Interviewer: What chemical problem does this site on the flagellar assembly factor FliW, from Bacillales, pose for a binder?

Designer: It mixes oily and aromatic side chains with acidic and polar ones, many of them on loops. A binder has to cover the nonpolar surface while leaving the polar groups either a partner or access to water. All the structures and outcomes discussed here are predicted, and none is measured.

Interviewer: The target sequence is: MNIETKYQGTINIHTENILTFSQGIPAFEDEKQFILLPFDEGTPFFVLQSIKSVNVAFIMMNPFEVVPNYEVKLPDATIEQLEIEKQEDVATFVVLTVKDPFEETTANLQGPIIINANKKKGKQLLLSDTDYQTKHQIFKQAAVTAKEGK

The starting design, a 92-residue minibinder, is: GRMIMFEDVLKLLRKPFKKYPEKIGGDSELKFLLVLYKLYKRTDRLLRKVNFEAFGNLTEEEKEEKVEEIAEEMLEYMIEQSGLTREELYAN

Each round is compared with the running best, initially this design. What does Tyr37→Phe do in the binder's second helix?

Designer: It is about level by the score, so tyrosine stays. Both rings rest against the target's Pro44, Phe45 and Phe139. Phenylalanine gives up a hydrogen bond to target Glu65 and adds contact with Met61, which suggests the hydroxyl is dispensable.

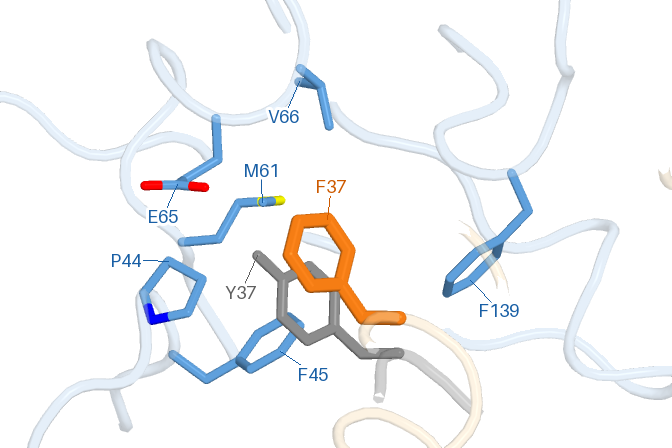
Tyr37→Phe, with the old side chain in gray, the new one in orange, and target residues including Pro44, Phe45, Glu65 and Phe139 in blue. Here and below, any dashes link polar atoms that lie close in one sampled model; only those that persist from model to model count as bonds in the text.

Interviewer: And Asp8→Glu, in the first helix?

Designer: The score is essentially unchanged, and Asp8 remains. Neither acid holds a steady contact with FliW, so lengthening the side chain while keeping its charge probably alters little.

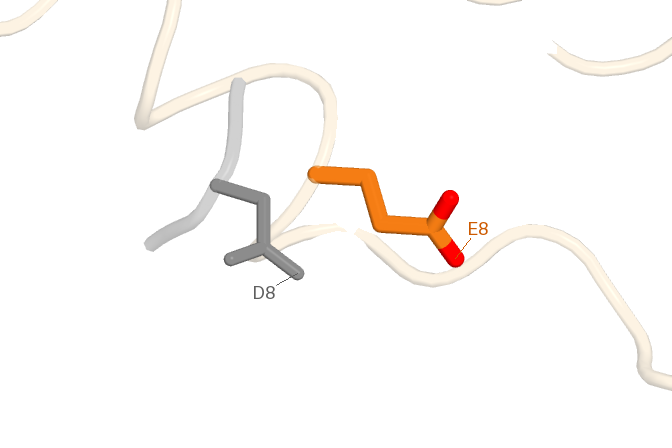
Asp8→Glu, with no target residue near enough to draw.

Interviewer: What about Phe32→Leu, in the second helix?

Designer: It roughly ties and is not kept. Leucine lies against target Phe102 as phenylalanine does, and binder Phe6 gains packing on target Gln141. An aromatic ring seems unnecessary at position 32.

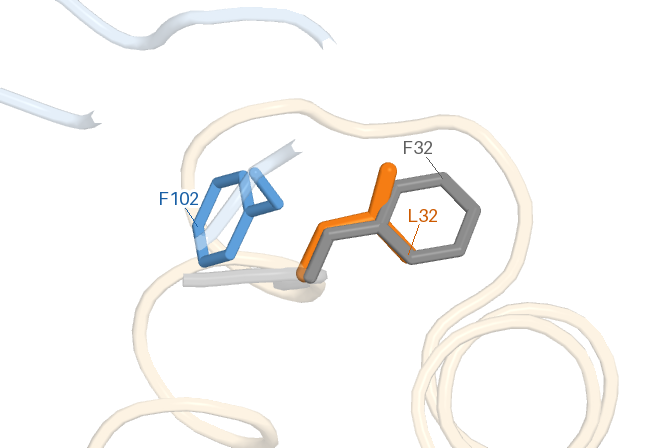
Phe32→Leu beside target Phe102.

Interviewer: How does Phe55→Val fare, in a binder loop?

Designer: About the same by the score, so the running best stands. The smaller valine loses the ring's contact with target Ala146, while binder Asp44 picks up a hydrogen bond to target Gln141. Either these changes offset each other or neither matters much.

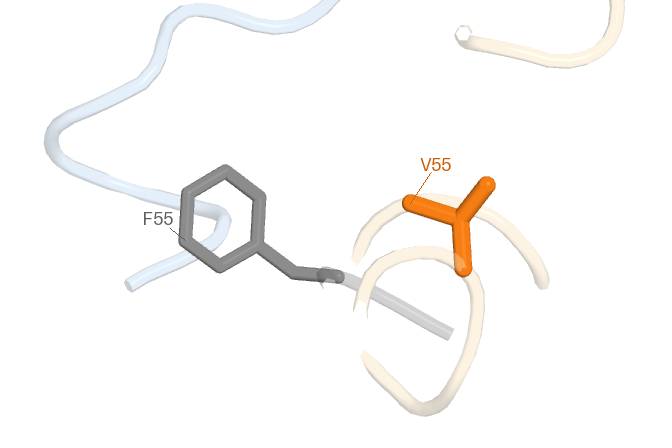
Phe55→Val, with the old binder laid onto the new pose and no target residue within drawing distance.

Interviewer: Back in the second helix, what comes of Phe32→Tyr?

Designer: Another tie, and phenylalanine stays. Tyrosine keeps the contact with target Phe102, and its hydroxyl appears to add nothing useful.

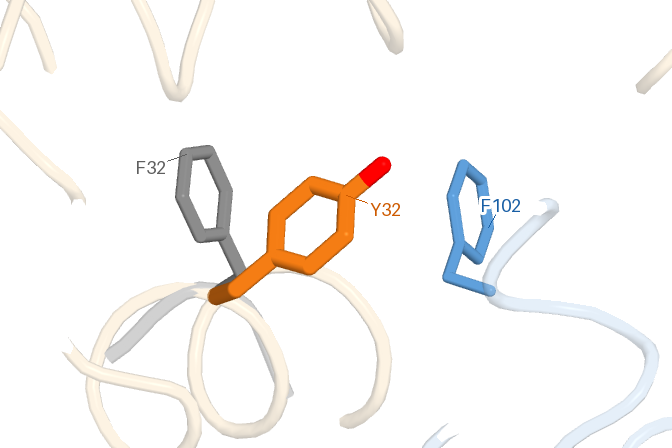
Phe32→Tyr next to target Phe102.

Interviewer: And a charge there, with Phe32→Lys?

Designer: That too is level by the score and is set aside. Lysine still leans on target Phe102, plausibly through the hydrocarbon part of its side chain. The pose shifts, however, and binder Tyr37 loses its hydrogen bond to target Glu65. Position 32 looks tolerant of quite different chemistry.

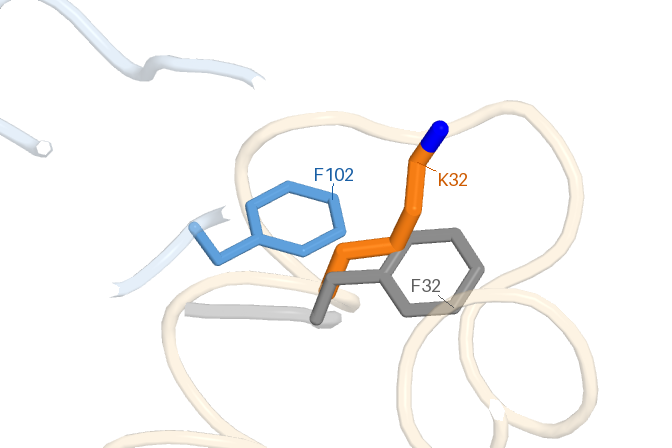
Phe32→Lys with target Phe102.

Interviewer: Further along that helix, what happens with Asn51→Thr?

Designer: It is inferior by the score, so Asn51 stays. The asparagine only grazes target Gln141, yet the variant cannot be placed reliably on FliW. So faint a contact does not explain the result. Threonine branches close to the backbone and suits helices poorly, which might contribute.

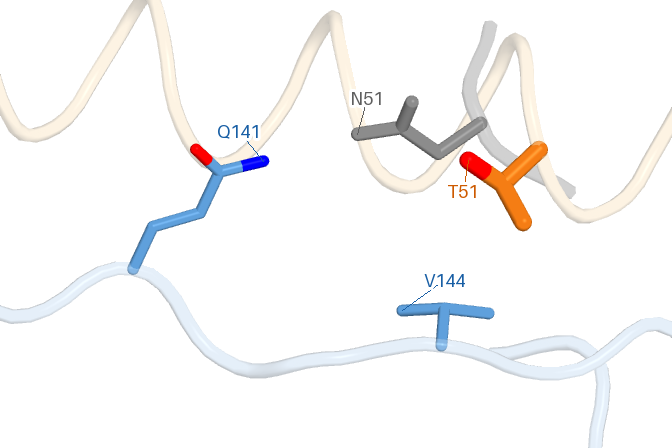
Asn51→Thr laid onto the earlier design's pose, near target Gln141 and Val144.

Interviewer: What about Leu30→Val together with Asp44→Leu, both in the second helix?

Designer: By the score the pair is inferior, and it is dropped. Beforehand, binder Leu30 nestles among the target's Tyr7, Phe39 and Ile59, while binder Asp44 just brushes target Gln141. Afterward, the binding arrangement is uncertain. Valine may be too short to fill leucine's nonpolar niche, but its effect cannot be separated from that of the other mutation.

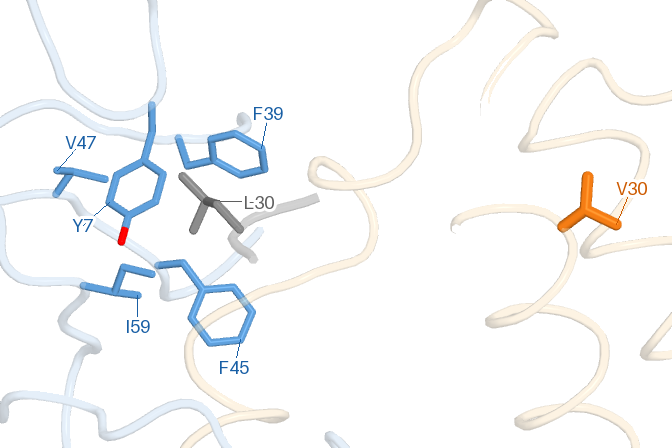
Leu30→Val laid onto the earlier design's pose, among target Tyr7, Phe39, Phe45, Val47 and Ile59.

Interviewer: How does Leu36→Tyr do, in the same helix?

Designer: It is superior by the score and becomes the running best. Tyrosine meets the same target residues as leucine: Phe102, Glu103 and Phe139. The gain may therefore lie in the fit, since a broad ring with a polar tip plausibly suits aromatic neighbors that sit beside an acid.

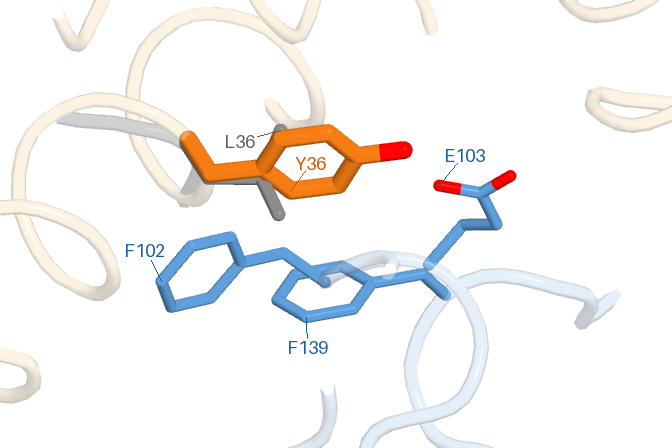
Leu36→Tyr with target Phe102, Glu103 and Phe139.

Interviewer: With Tyr36 in place, what do Glu29→Leu, Tyr40→Lys and Asn51→Ser do along that helix?

Designer: The combination is far inferior by the score, and none of it is kept. In the running best, binder Glu29 hydrogen-bonds to target Tyr7 and presses against it and Ile59. Binder Tyr40 lies on target Phe139, and Asn51 has no lasting partner. The variant has no dependable pose. Losing the hydrogen bond or the aromatic contact could be responsible, but this round cannot say which.

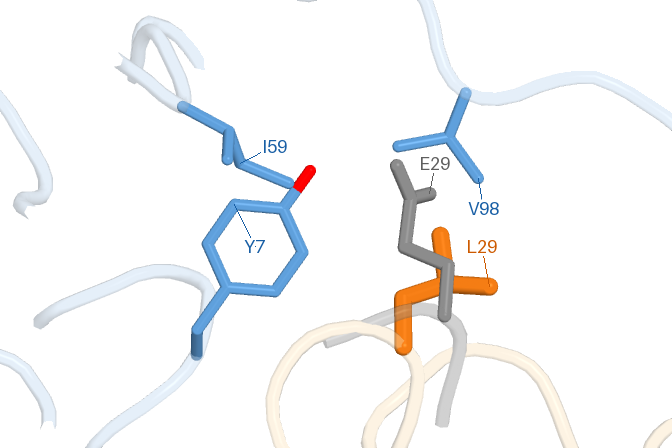
Glu29→Leu near target Tyr7, Ile59 and Val98.

Interviewer: And Met3→Val in the binder's opening loop, with Tyr37→Arg in the second helix?

Designer: Also far inferior, and discarded. Met3 has no stable contact in the running best, whereas Tyr37 covers the target's Pro44, Phe45 and Phe139 and hydrogen-bonds to its Glu65. The prediction no longer settles on a placement. A flexible, charged arginine on that nonpolar patch is the likelier cause, though it is not isolated.

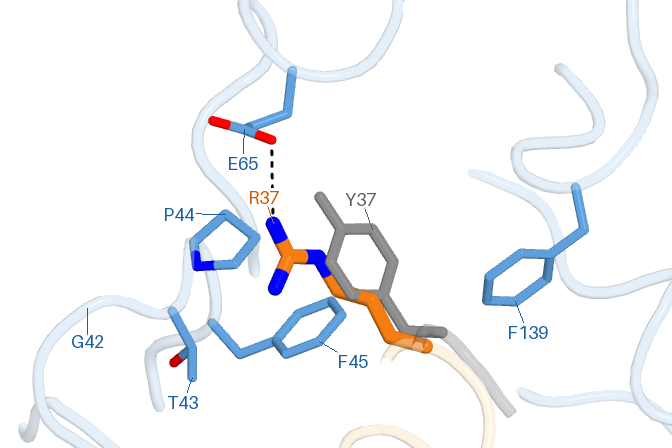
Tyr37→Arg among target residues including Pro44, Phe45, Glu65 and Phe139.

Interviewer: What follows from Asp44→Met and Phe52→Glu, both in the second helix?

Designer: This pair is superior by the score, and both carry forward. Binder Asp44 has no steady partner here, but methionine reaches target Gln141 and lies against it. Position 52 stays clear of FliW before and after. The new packing may help, as may a more water-friendly residue away from the interface, so the credit belongs to the pair.

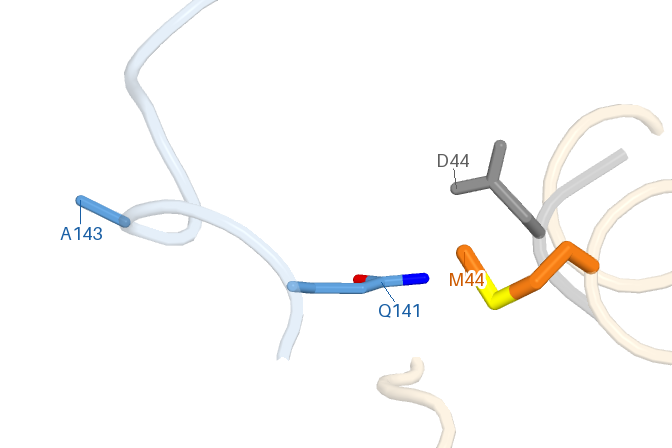
Asp44→Met beside target Gln141 and Ala143.

Interviewer: How about Ile4→Thr in the opening loop, with Leu33→Val and Met44→Leu in the second helix?

Designer: The result is inferior by a wide margin, leaving the running best as it is. Binder Leu33 sits among the target's Phe45, Phe102 and Phe139, while Met44 rests on target Gln141 and Ile4 skims it. The mutated binder finds no convincing pose. Shortening Leu33 could leave a gap in that aromatic cluster, although the other mutations may share the blame.

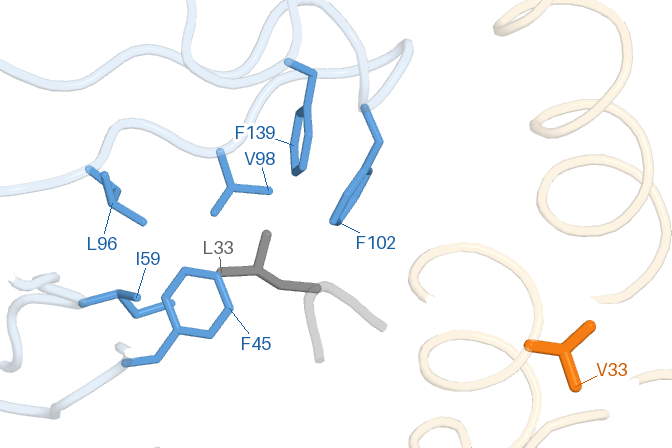
Leu33→Val laid onto the earlier design's pose, with target residues including Phe45, Val98, Phe102 and Phe139.

Interviewer: What does Tyr40→Lys do by itself?

Designer: It is far inferior by the score, so Tyr40 stays. The ring that lies on target Phe139 is gone, and the complex becomes uncertain. Lysine apparently cannot replace that flat surface, although it is tolerated at binder position 32. This mutation could account for the earlier loss alongside Glu29→Leu and Asn51→Ser, without showing that those are harmless.

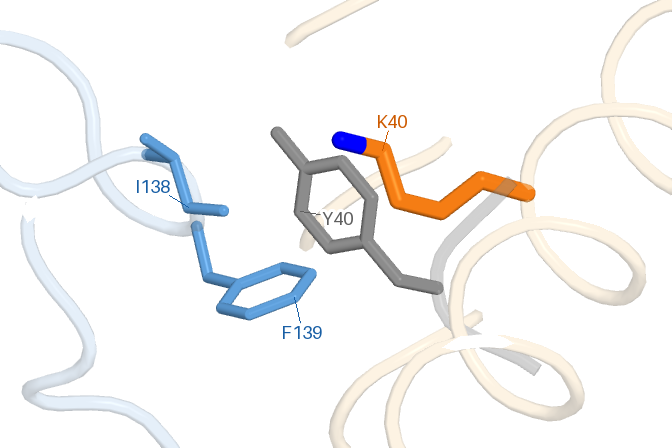
Tyr40→Lys near target Ile138 and Phe139.

Interviewer: And Lys31→Met and Leu34→Ala in the second helix, with Phe55→Glu in the loop?

Designer: Together they are superior by the score, and all enter the running best. Methionine settles onto target Phe39, which lysine hardly reaches. Alanine keeps leucine's contact with that same ring but gives up target Thr43 and Phe45. Position 55 has no steady contact either way, so glutamate may simply suit a spot facing water. No single mutation can take the credit.

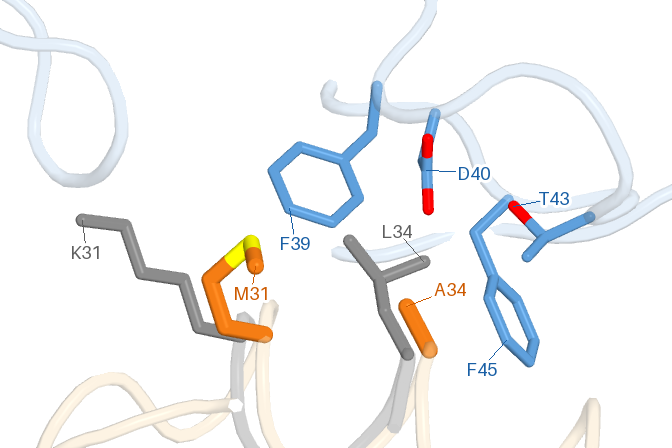
Leu34→Ala and Lys31→Met with target Phe39, Asp40, Thr43 and Phe45.

Interviewer: What about Met3→Lys, in the opening loop?

Designer: The score hardly moves, and Met3 is retained. Methionine only brushes the target's Ala143 and Val144, and lysine makes no persistent contact, so there seems to be little to lose.

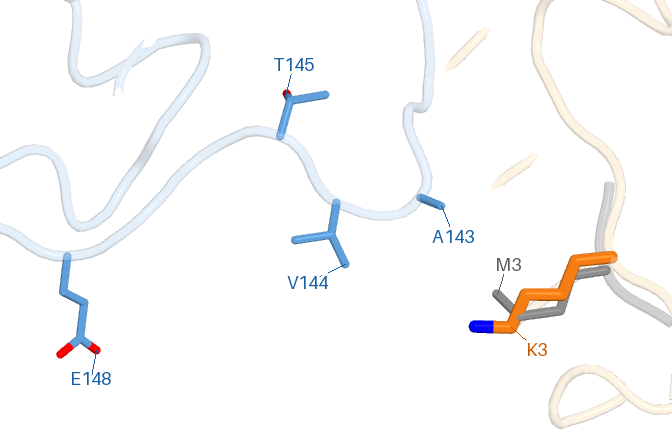
Met3→Lys near target Ala143, Val144, Thr145 and Glu148.

Interviewer: How does Met31→Gly fare, in the second helix?

Designer: It is superior by the score and is carried forward. Glycine scarcely touches target Phe39, where methionine packs, so the local contact does not explain the gain. Elsewhere, binder Phe6 gains a backbone hydrogen bond to target Gln141, Lys18 a salt bridge to target Asp100, and Pro21 contact with target Phe102. Meanwhile binder Leu30 leaves target Val47, Leu33 leaves target Phe102, and Tyr37 loses its hydrogen bond to target Glu65. Glycine usually destabilizes a helix, but here removing the side chain may let the binder seat itself differently.

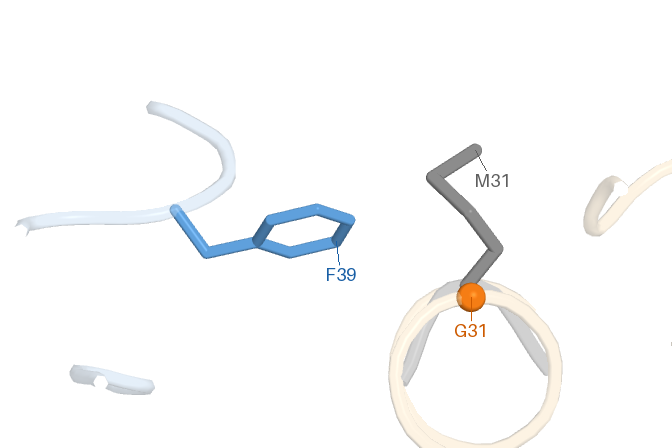
Met31→Gly beside target Phe39.

Interviewer: And Gly1→Asn, at the binder's amino terminus?

Designer: That is inferior by the score, so glycine stays. Gly1 lightly touches the target's Thr145 and Glu148, while asparagine holds no steady contact. Binder Leu33 also loses its packing against target Val98 and Thr105. That distant loss may matter, though how the terminus would cause it is unclear.

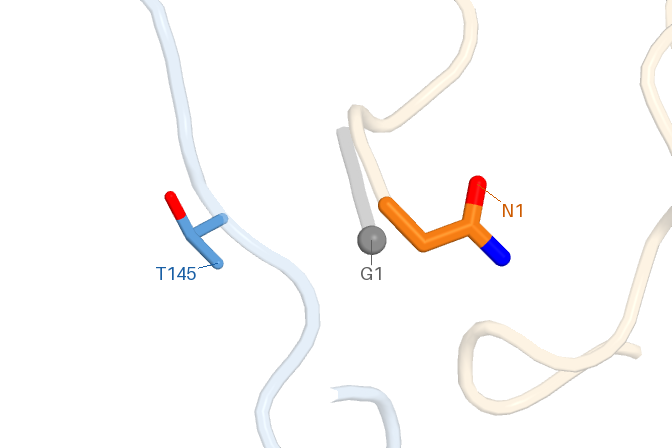
Gly1→Asn near target Thr145.

Interviewer: Which design is best overall?

Designer: The one carrying Lys31→Gly, by way of methionine, along with Leu34→Ala, Leu36→Tyr, Asp44→Met, Phe52→Glu and Phe55→Glu. It is far superior to the start by the score, and its interface is predicted with confidence.

Its sequence is: GRMIMFEDVLKLLRKPFKKYPEKIGGDSELGFLAVYYKLYKRTMRLLRKVNEEAEGNLTEEEKEEKVEEIAEEMLEYMIEQSGLTREELYAN

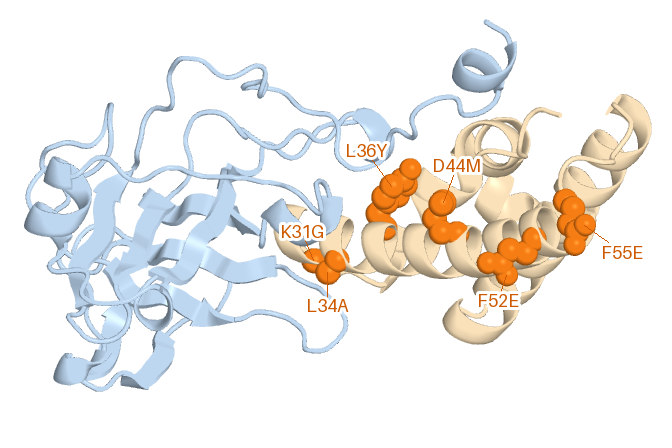
The whole final complex, with the target in pale blue, the binder in pale orange and the side chains that differ from the start as orange spheres.

Interviewer: So what does this target want from a binder?

Designer: The predictions favor a helix that lays nonpolar and aromatic side chains across FliW's aromatic surface. Binder Leu30 meets target Tyr7, Phe39 and Ile59, and Leu33 meets target Phe45, Val98, Thr105 and Phe139. Tyrosine is preferred to leucine at binder position 36, by target Phe102, and strongly preferred to lysine at 40, against target Phe139. Position 37 accepts either tyrosine or phenylalanine over target Pro44 and Phe45.

Around that core, the favored model pairs binder Arg14, Lys18 and Lys38 with target Glu103, Asp100 and Asp40, respectively. Binder Glu29 hydrogen-bonds to target Tyr7, and Phe6 and Met44 engage target Gln141. Glycine is favored over methionine at binder position 31, while 32 is permissive. The binder's Ala34, Met44, Glu52 and Glu55 are supported only in combinations.

The predictions argue against lysine at binder position 40, threonine at 51 and asparagine at 1. More tentatively, because those mutations come with others, they disfavor arginine at 37, leucine at 44, and shortening Leu30 or Leu33 to valine.